# Designing a minibinder for a Meloidogyne NADAR domain

## The starting design

The starting design is a 64-residue, three-helix minibinder set against a NADAR domain-containing protein from Meloidogyne. All structures and binding effects described here are computed, and none has been measured.

Target sequence: MIPFYSTTKEYFQFSNFHLVKFNIEGKVYLSTENYYQSSKAEFFNATNEIIAKISNEKPPIAKSLAHQIEINSPLTKIIDWQAVKVNIMKKGLEAKFSQNHELLNLLLLRRIKLLWKPRHQIPSGRWS

Starting binder sequence: MSEKAAIYLIAIRGNVESGDDDYVDYETMNKVLDSIKDDVSPEDFEILREAGYRLVEEYKAKLQ

Predicted complex (target, then binder):
Amino acid sequence: MIPFYSTTKEYFQFSNFHLVKFNIEGKVYLSTENYYQSSKAEFFNATNEIIAKISNEKPPIAKSLAHQIEINSPLTKIIDWQAVKVNIMKKGLEAKFSQNHELLNLLLLRRIKLLWKPRHQIPSGRWS
Amino acid sequence: MSEKAAIYLIAIRGNVESGDDDYVDYETMNKVLDSIKDDVSPEDFEILREAGYRLVEEYKAKLQ
């Protein structure tokens, strides 16, 4: 087993799709995915109504909605998004774990498995 | 590994999970890694870099 890369099922709490509330700048989000995808929609100048919808949708639907907004945007804007998306993901995850101490404790407990490398080699082709 | 490094390990996987294909090549992964390099120790950074490169290879294999 490659614990670090092997399973979103075993580590479903760490998935962006896992539902857990946190607050960023006064707004409550239902998952990292909702935060990330609504921030993406905002970057691509979606209306506040669409941003709010994405922030409250089921994570797979939120992802699809933001993707449609992106692919309909100018190429220059899509390129600009690449410069900001990492920090948005970092901010969402930092809020998720700092505001949900049970999840933070689980992350710290599980990091031994995440760092465990008896791994014979890279887990090419394994999708968790 | 520090708390921040552990969170970044999850963030690297989360960016692929969220469907941003640009995180799945080495050039884009290097930009991600550069953006977090100063937030973590050199030892933790090496772990993150190895994890990121493995994820790029896993994603490339998935597209086949």

Helix 1 supplies most of the contacts. Binder A6, I7 and I10 lie on a hydrophobic surface formed by target F14, L93, F97 and L107, while binder E17 and S18 hydrogen-bond to the target loop at S15 and N16. Beyond that helix, binder D20, D22 and D39 form salt bridges with target K40, K85 and K90, respectively.

## Helix 3 and the polar end of helix 1

The first variant, E50→L/A51→K, changes neighboring helix 3 residues that have no steady target contact. Predicted binding is essentially unchanged, and the starting design remains the current lead. The pose shifts and binder K51 rests against target W116, with no evident benefit, while L50 finds no lasting partner.

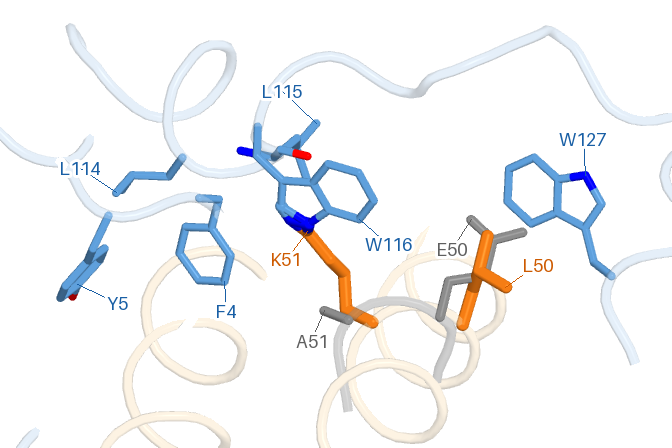
Binder E50→L/A51→K near target Y5, L115, W116 and W127, with old side chains in gray, new ones in orange and target residues in blue. These views use one predicted model apiece and draw its polar contacts as dashes; the text goes by what most predictions agree on, which may be fewer bonds.

E17→Q alters a helix 1 glutamate that hydrogen-bonds to target S15, K63 and the N16 backbone, and lies against F17. The substitution is predicted to be neutral and is not kept. Glutamine preserves the hydrogen bonds, suggesting that a polar side chain of this length can serve without a negative charge.

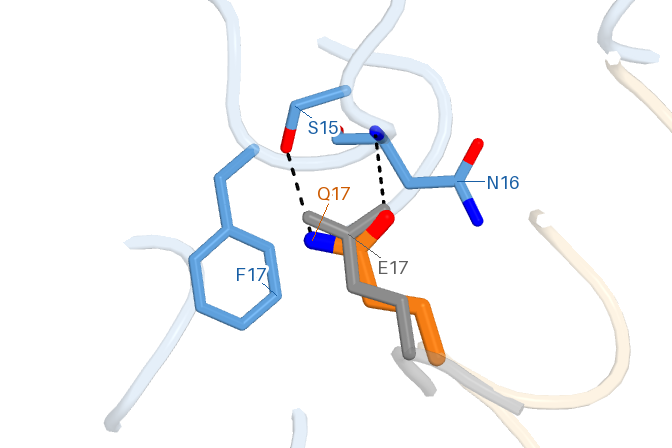
Binder E17→Q beside target S15, N16 and F17.

Y23→N/I47→L/K62→Y combines a loop substitution with two in helix 3. Of the old residues, only I47 has a steady contact, with target L115. This variant is predicted to improve binding and becomes the current lead. The pose shifts, binder N23 just grazes target Q82, and neither L47 nor Y62 holds a steady contact. These contacts do not explain the gain, and no single substitution can be credited.

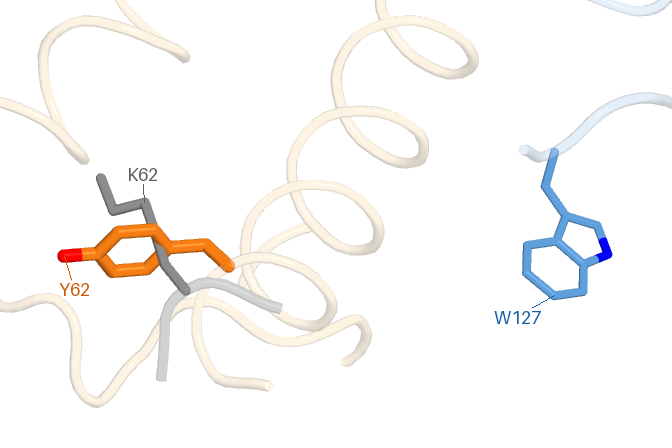
Binder K62→Y, shown with target W127.

## The N-terminal half of helix 1

In the current lead, binder M1 and A6 both lie against target R111, and M1 also hydrogen-bonds to it through its backbone. M1→Q/A6→L is predicted to impair binding severely and is discarded. No reliable pose emerges. Leucine may crowd a space suited to alanine, but this variant cannot separate that effect from the loss of methionine.

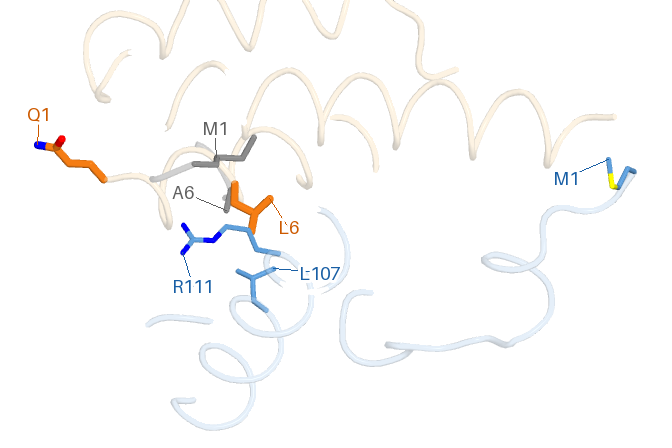
Binder M1→Q/A6→L near target M1, L107 and R111.

K4→Y puts an aromatic ring in place of a helix 1 lysine with no steady target contact. The model predicts impaired binding, so lysine stays. The variant cannot be placed with confidence, and the contacts offer no explanation. A position without a target partner is not necessarily free to change.

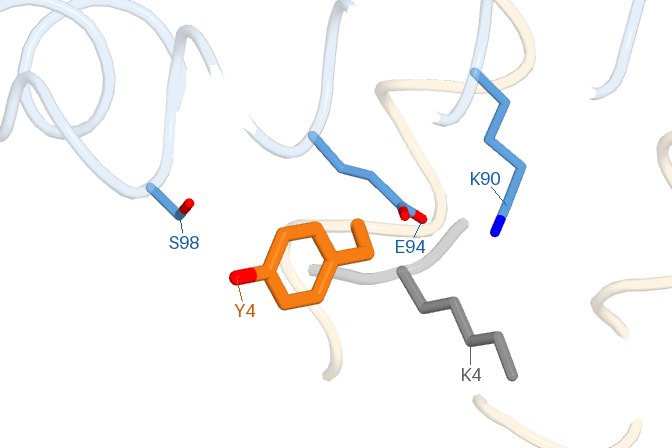
Binder K4→Y near target K90, E94 and S98.

E3→K/R13→K changes helix 1 residues that touch target L104 and Y5, respectively. Predicted binding holds about level, and the current lead stands. Binder K3 still meets L104, while K13 only brushes Y5. Tolerance of the charge reversal suggests that position 3 makes its contact through the hydrocarbon stem common to glutamate and lysine.

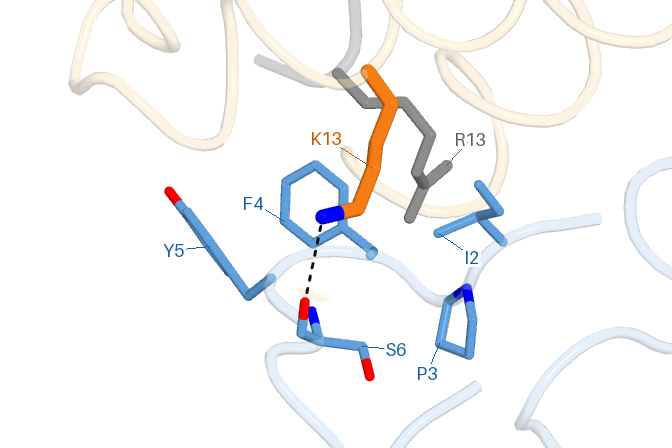
Binder R13→K beside target F4, Y5 and S6.

M1→E/Y53→M replaces both the methionine on target R111 and a helix 3 tyrosine on target W127. A large impairment of binding is predicted, and neither substitution is retained. Glutamate might be expected to pair with arginine, but the complex has no dependable pose to inspect. Either substitution, or both, could be responsible.

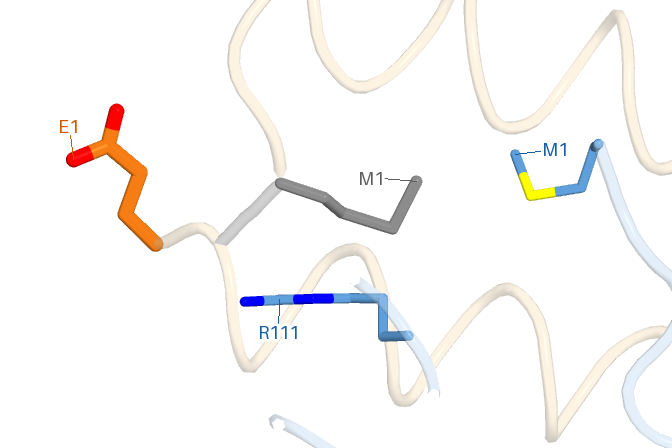
Binder M1→E, with the variant laid onto the earlier design's pose, near target M1 and R111.

M1→Y/E58→D puts a ring in place of the same methionine and shortens a helix 3 glutamate that has no steady target contact. The pair is predicted to impair binding and is set aside. Yet binder Y1 keeps the backbone hydrogen bond to target R111, adds one to that residue's backbone, and touches both R111 and L115. D58 has no steady partner. The richer contacts do not account for the result, and the cost could lie at either position.

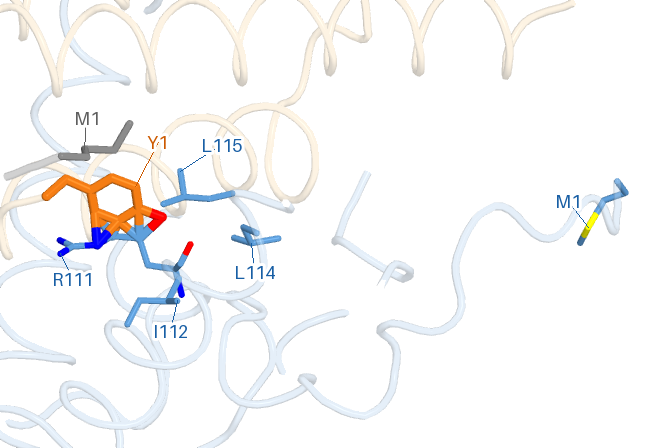
Binder M1→Y near target R111, I112, L114 and L115.

M1→Q alone tests the methionine on target R111 in isolation. It is predicted to impair binding, so methionine is retained. Glutamine holds no steady contact, and the binder shifts, bringing its D20 to target W81 and K85. Methionine's flexible, nonpolar chain may help seat this end of the helix. The penalty is smaller than with M1→Q/A6→L, suggesting that leucine adds a cost in that pair.

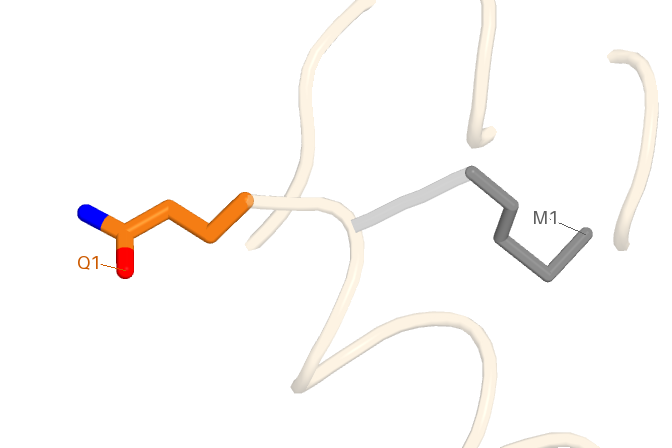
Binder M1→Q, with the old binder laid onto the new pose and no target residue close enough to be drawn.

E3→Q removes the charge from the glutamate lying on target L104. Predicted binding scarcely moves, and the substitution is not adopted. Glutamine maintains the contact, again suggesting that the stem matters more than the tip.

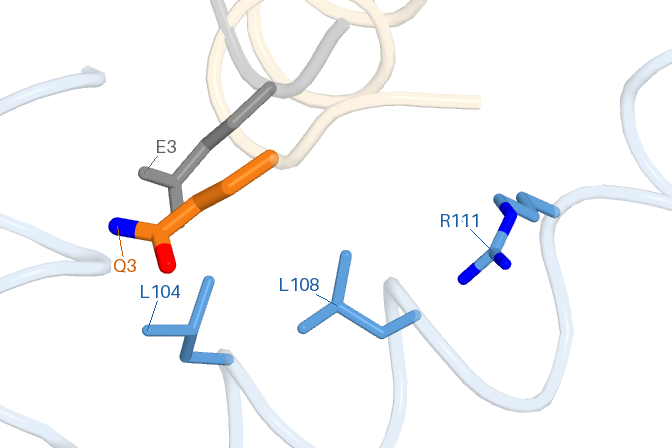
Binder E3→Q near target L104, L108 and R111.

## The middle of helix 1

G14→A/N15→M changes a glycine whose backbone hydrogen-bonds to target N16 and an asparagine lying against target K85 and M89. The variant is predicted to improve binding greatly and becomes the current lead. Binder A14 now touches target M89, and M15 spreads across K85, V86 and M89. Elsewhere, binder D21 gains a salt bridge to target K85. Both new residues probably cover this largely nonpolar patch better, and both favor a helix more than those they replace. Their separate contributions are unknown.

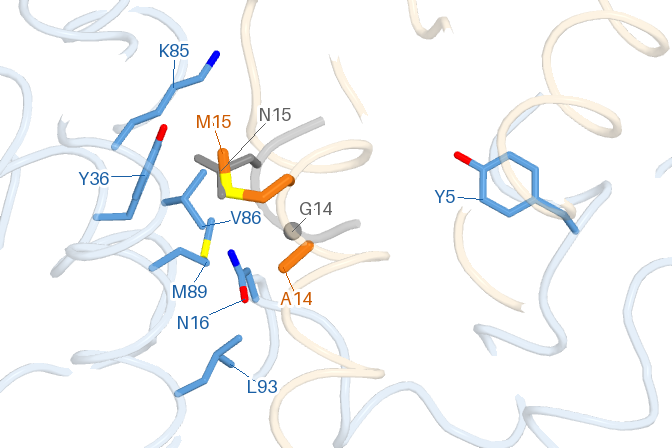
Binder G14→A/N15→M near target N16, K85, V86 and M89.

A11→F enlarges a residue one helical turn away that only just reaches target M89 and L93. Binding is predicted to improve, and the substitution joins the current lead. The ring nestles against target V86, M89, K90 and L93, apparently filling hydrophobic space that alanine leaves open. The gain comes even though binder D21 loses its salt bridge and I10 loses contact with target L93.

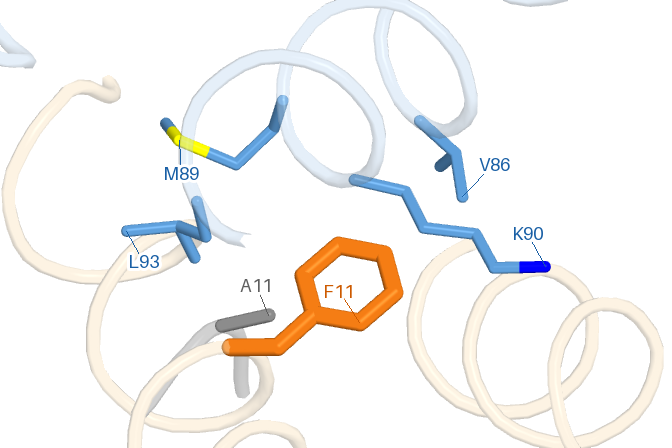
Binder A11→F among target V86, M89, K90 and L93.

## The acidic loop and the face of helix 1

D20→N neutralizes a loop aspartate that forms a salt bridge with target K40 and a hydrogen bond with H67, but also sits near the like-charged E70. No appreciable change in binding is predicted, and aspartate stays. Asparagine keeps the H67 interaction while shedding both the salt bridge and the repulsion, which may roughly cancel.

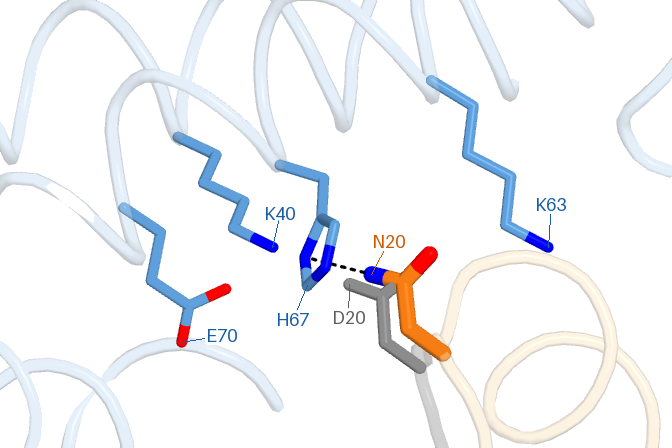
Binder D20→N near target K40, K63, H67 and E70.

F11→G removes the ring that rests on target V86, M89, K90 and L93. This is predicted to impair binding, and phenylalanine is kept. Glycine makes only marginal contact with L93 and may also loosen the helix. With both alanine and glycine faring worse than phenylalanine, the site appears to reward nonpolar bulk.

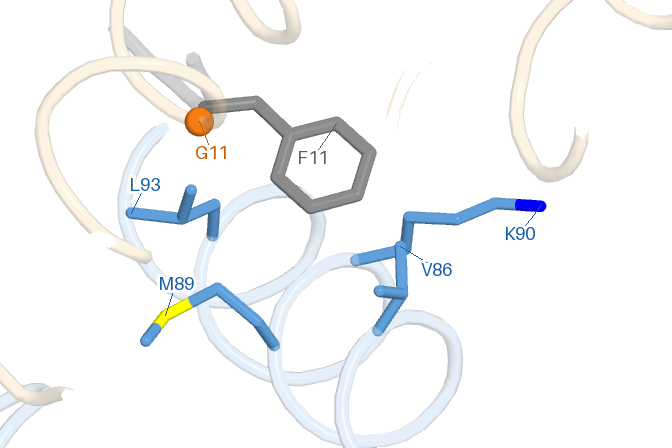
Binder F11→G among target V86, M89, K90 and L93.

E17→N shortens and neutralizes the glutamate that hydrogen-bonds to target S15, N16 and K63. The prediction is impaired binding, so the current lead is unchanged. Asparagine makes no steady contact, the pose shifts, and binder A14 and S18 lose their hydrogen bonds to target N16. Since glutamine was tolerated in the starting design, the likely problem is reach: asparagine has the same amide but is one methylene shorter.

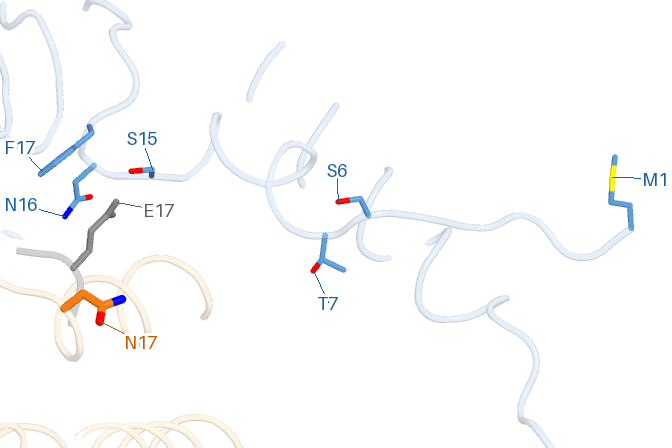
Binder E17→N beside target S15, N16 and F17.

E3→K/L55→I changes the helix 1 glutamate now touching target L104 and L108, along with a helix 3 leucine on target Y5. Predicted binding stays about the same, and the pair is not carried forward. Binder K3 retains L108, while I55 only skims target F4. Binder R13 gains contacts with target F4 and L114, which may offset the losses.

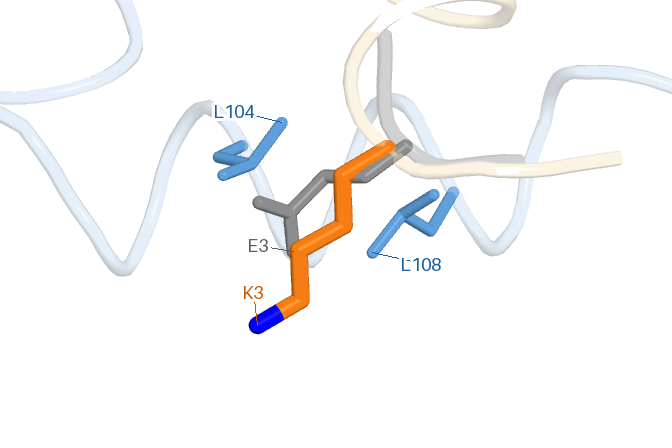
Binder E3→K beside target L104 and L108.

## The resulting design

The best design carries A11→F/G14→A/N15→M/Y23→N/I47→L/K62→Y. It is predicted to bind far better than the starting design, with a confidently modelled interface. In this complex, binder N23 hydrogen-bonds to target K85 and Y62 rests on target I2 and F4, although neither contact was present when those substitutions entered.

Final binder sequence: MSEKAAIYLIFIRAMVESGDDDNVDYETMNKVLDSIKDDVSPEDFELLREAGYRLVEEYKAYLQ

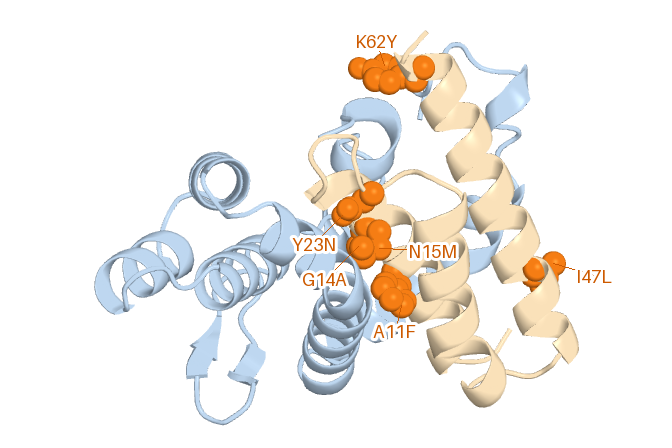
The whole final complex, with the target in pale blue, the binder in pale orange and side chains that differ from the start as orange spheres.

## What the target wants from a binder

The predictions favor a helix with a well-filled nonpolar face against target V86, M89 and L93. That means a large hydrophobic residue such as phenylalanine at binder position 11, with alanine and methionine together at 14 and 15. Binder I7 and I10 extend this face toward target F14, F97 and L107, though neither was varied.

At the target's S15–N16 loop, the predictions favor a long hydrogen-bonding side chain at binder position 17, either glutamate or glutamine. Near target R111, methionine remains the preferred residue at binder position 1. Charge appears to matter little at binder positions 3 and 20.

The predictions argue against small residues at binder position 11, asparagine at 17, glutamine at 1 and tyrosine at 4. Enlarging binder A6 or replacing Y53 also calls for caution, although each was tested only alongside a substitution at position 1.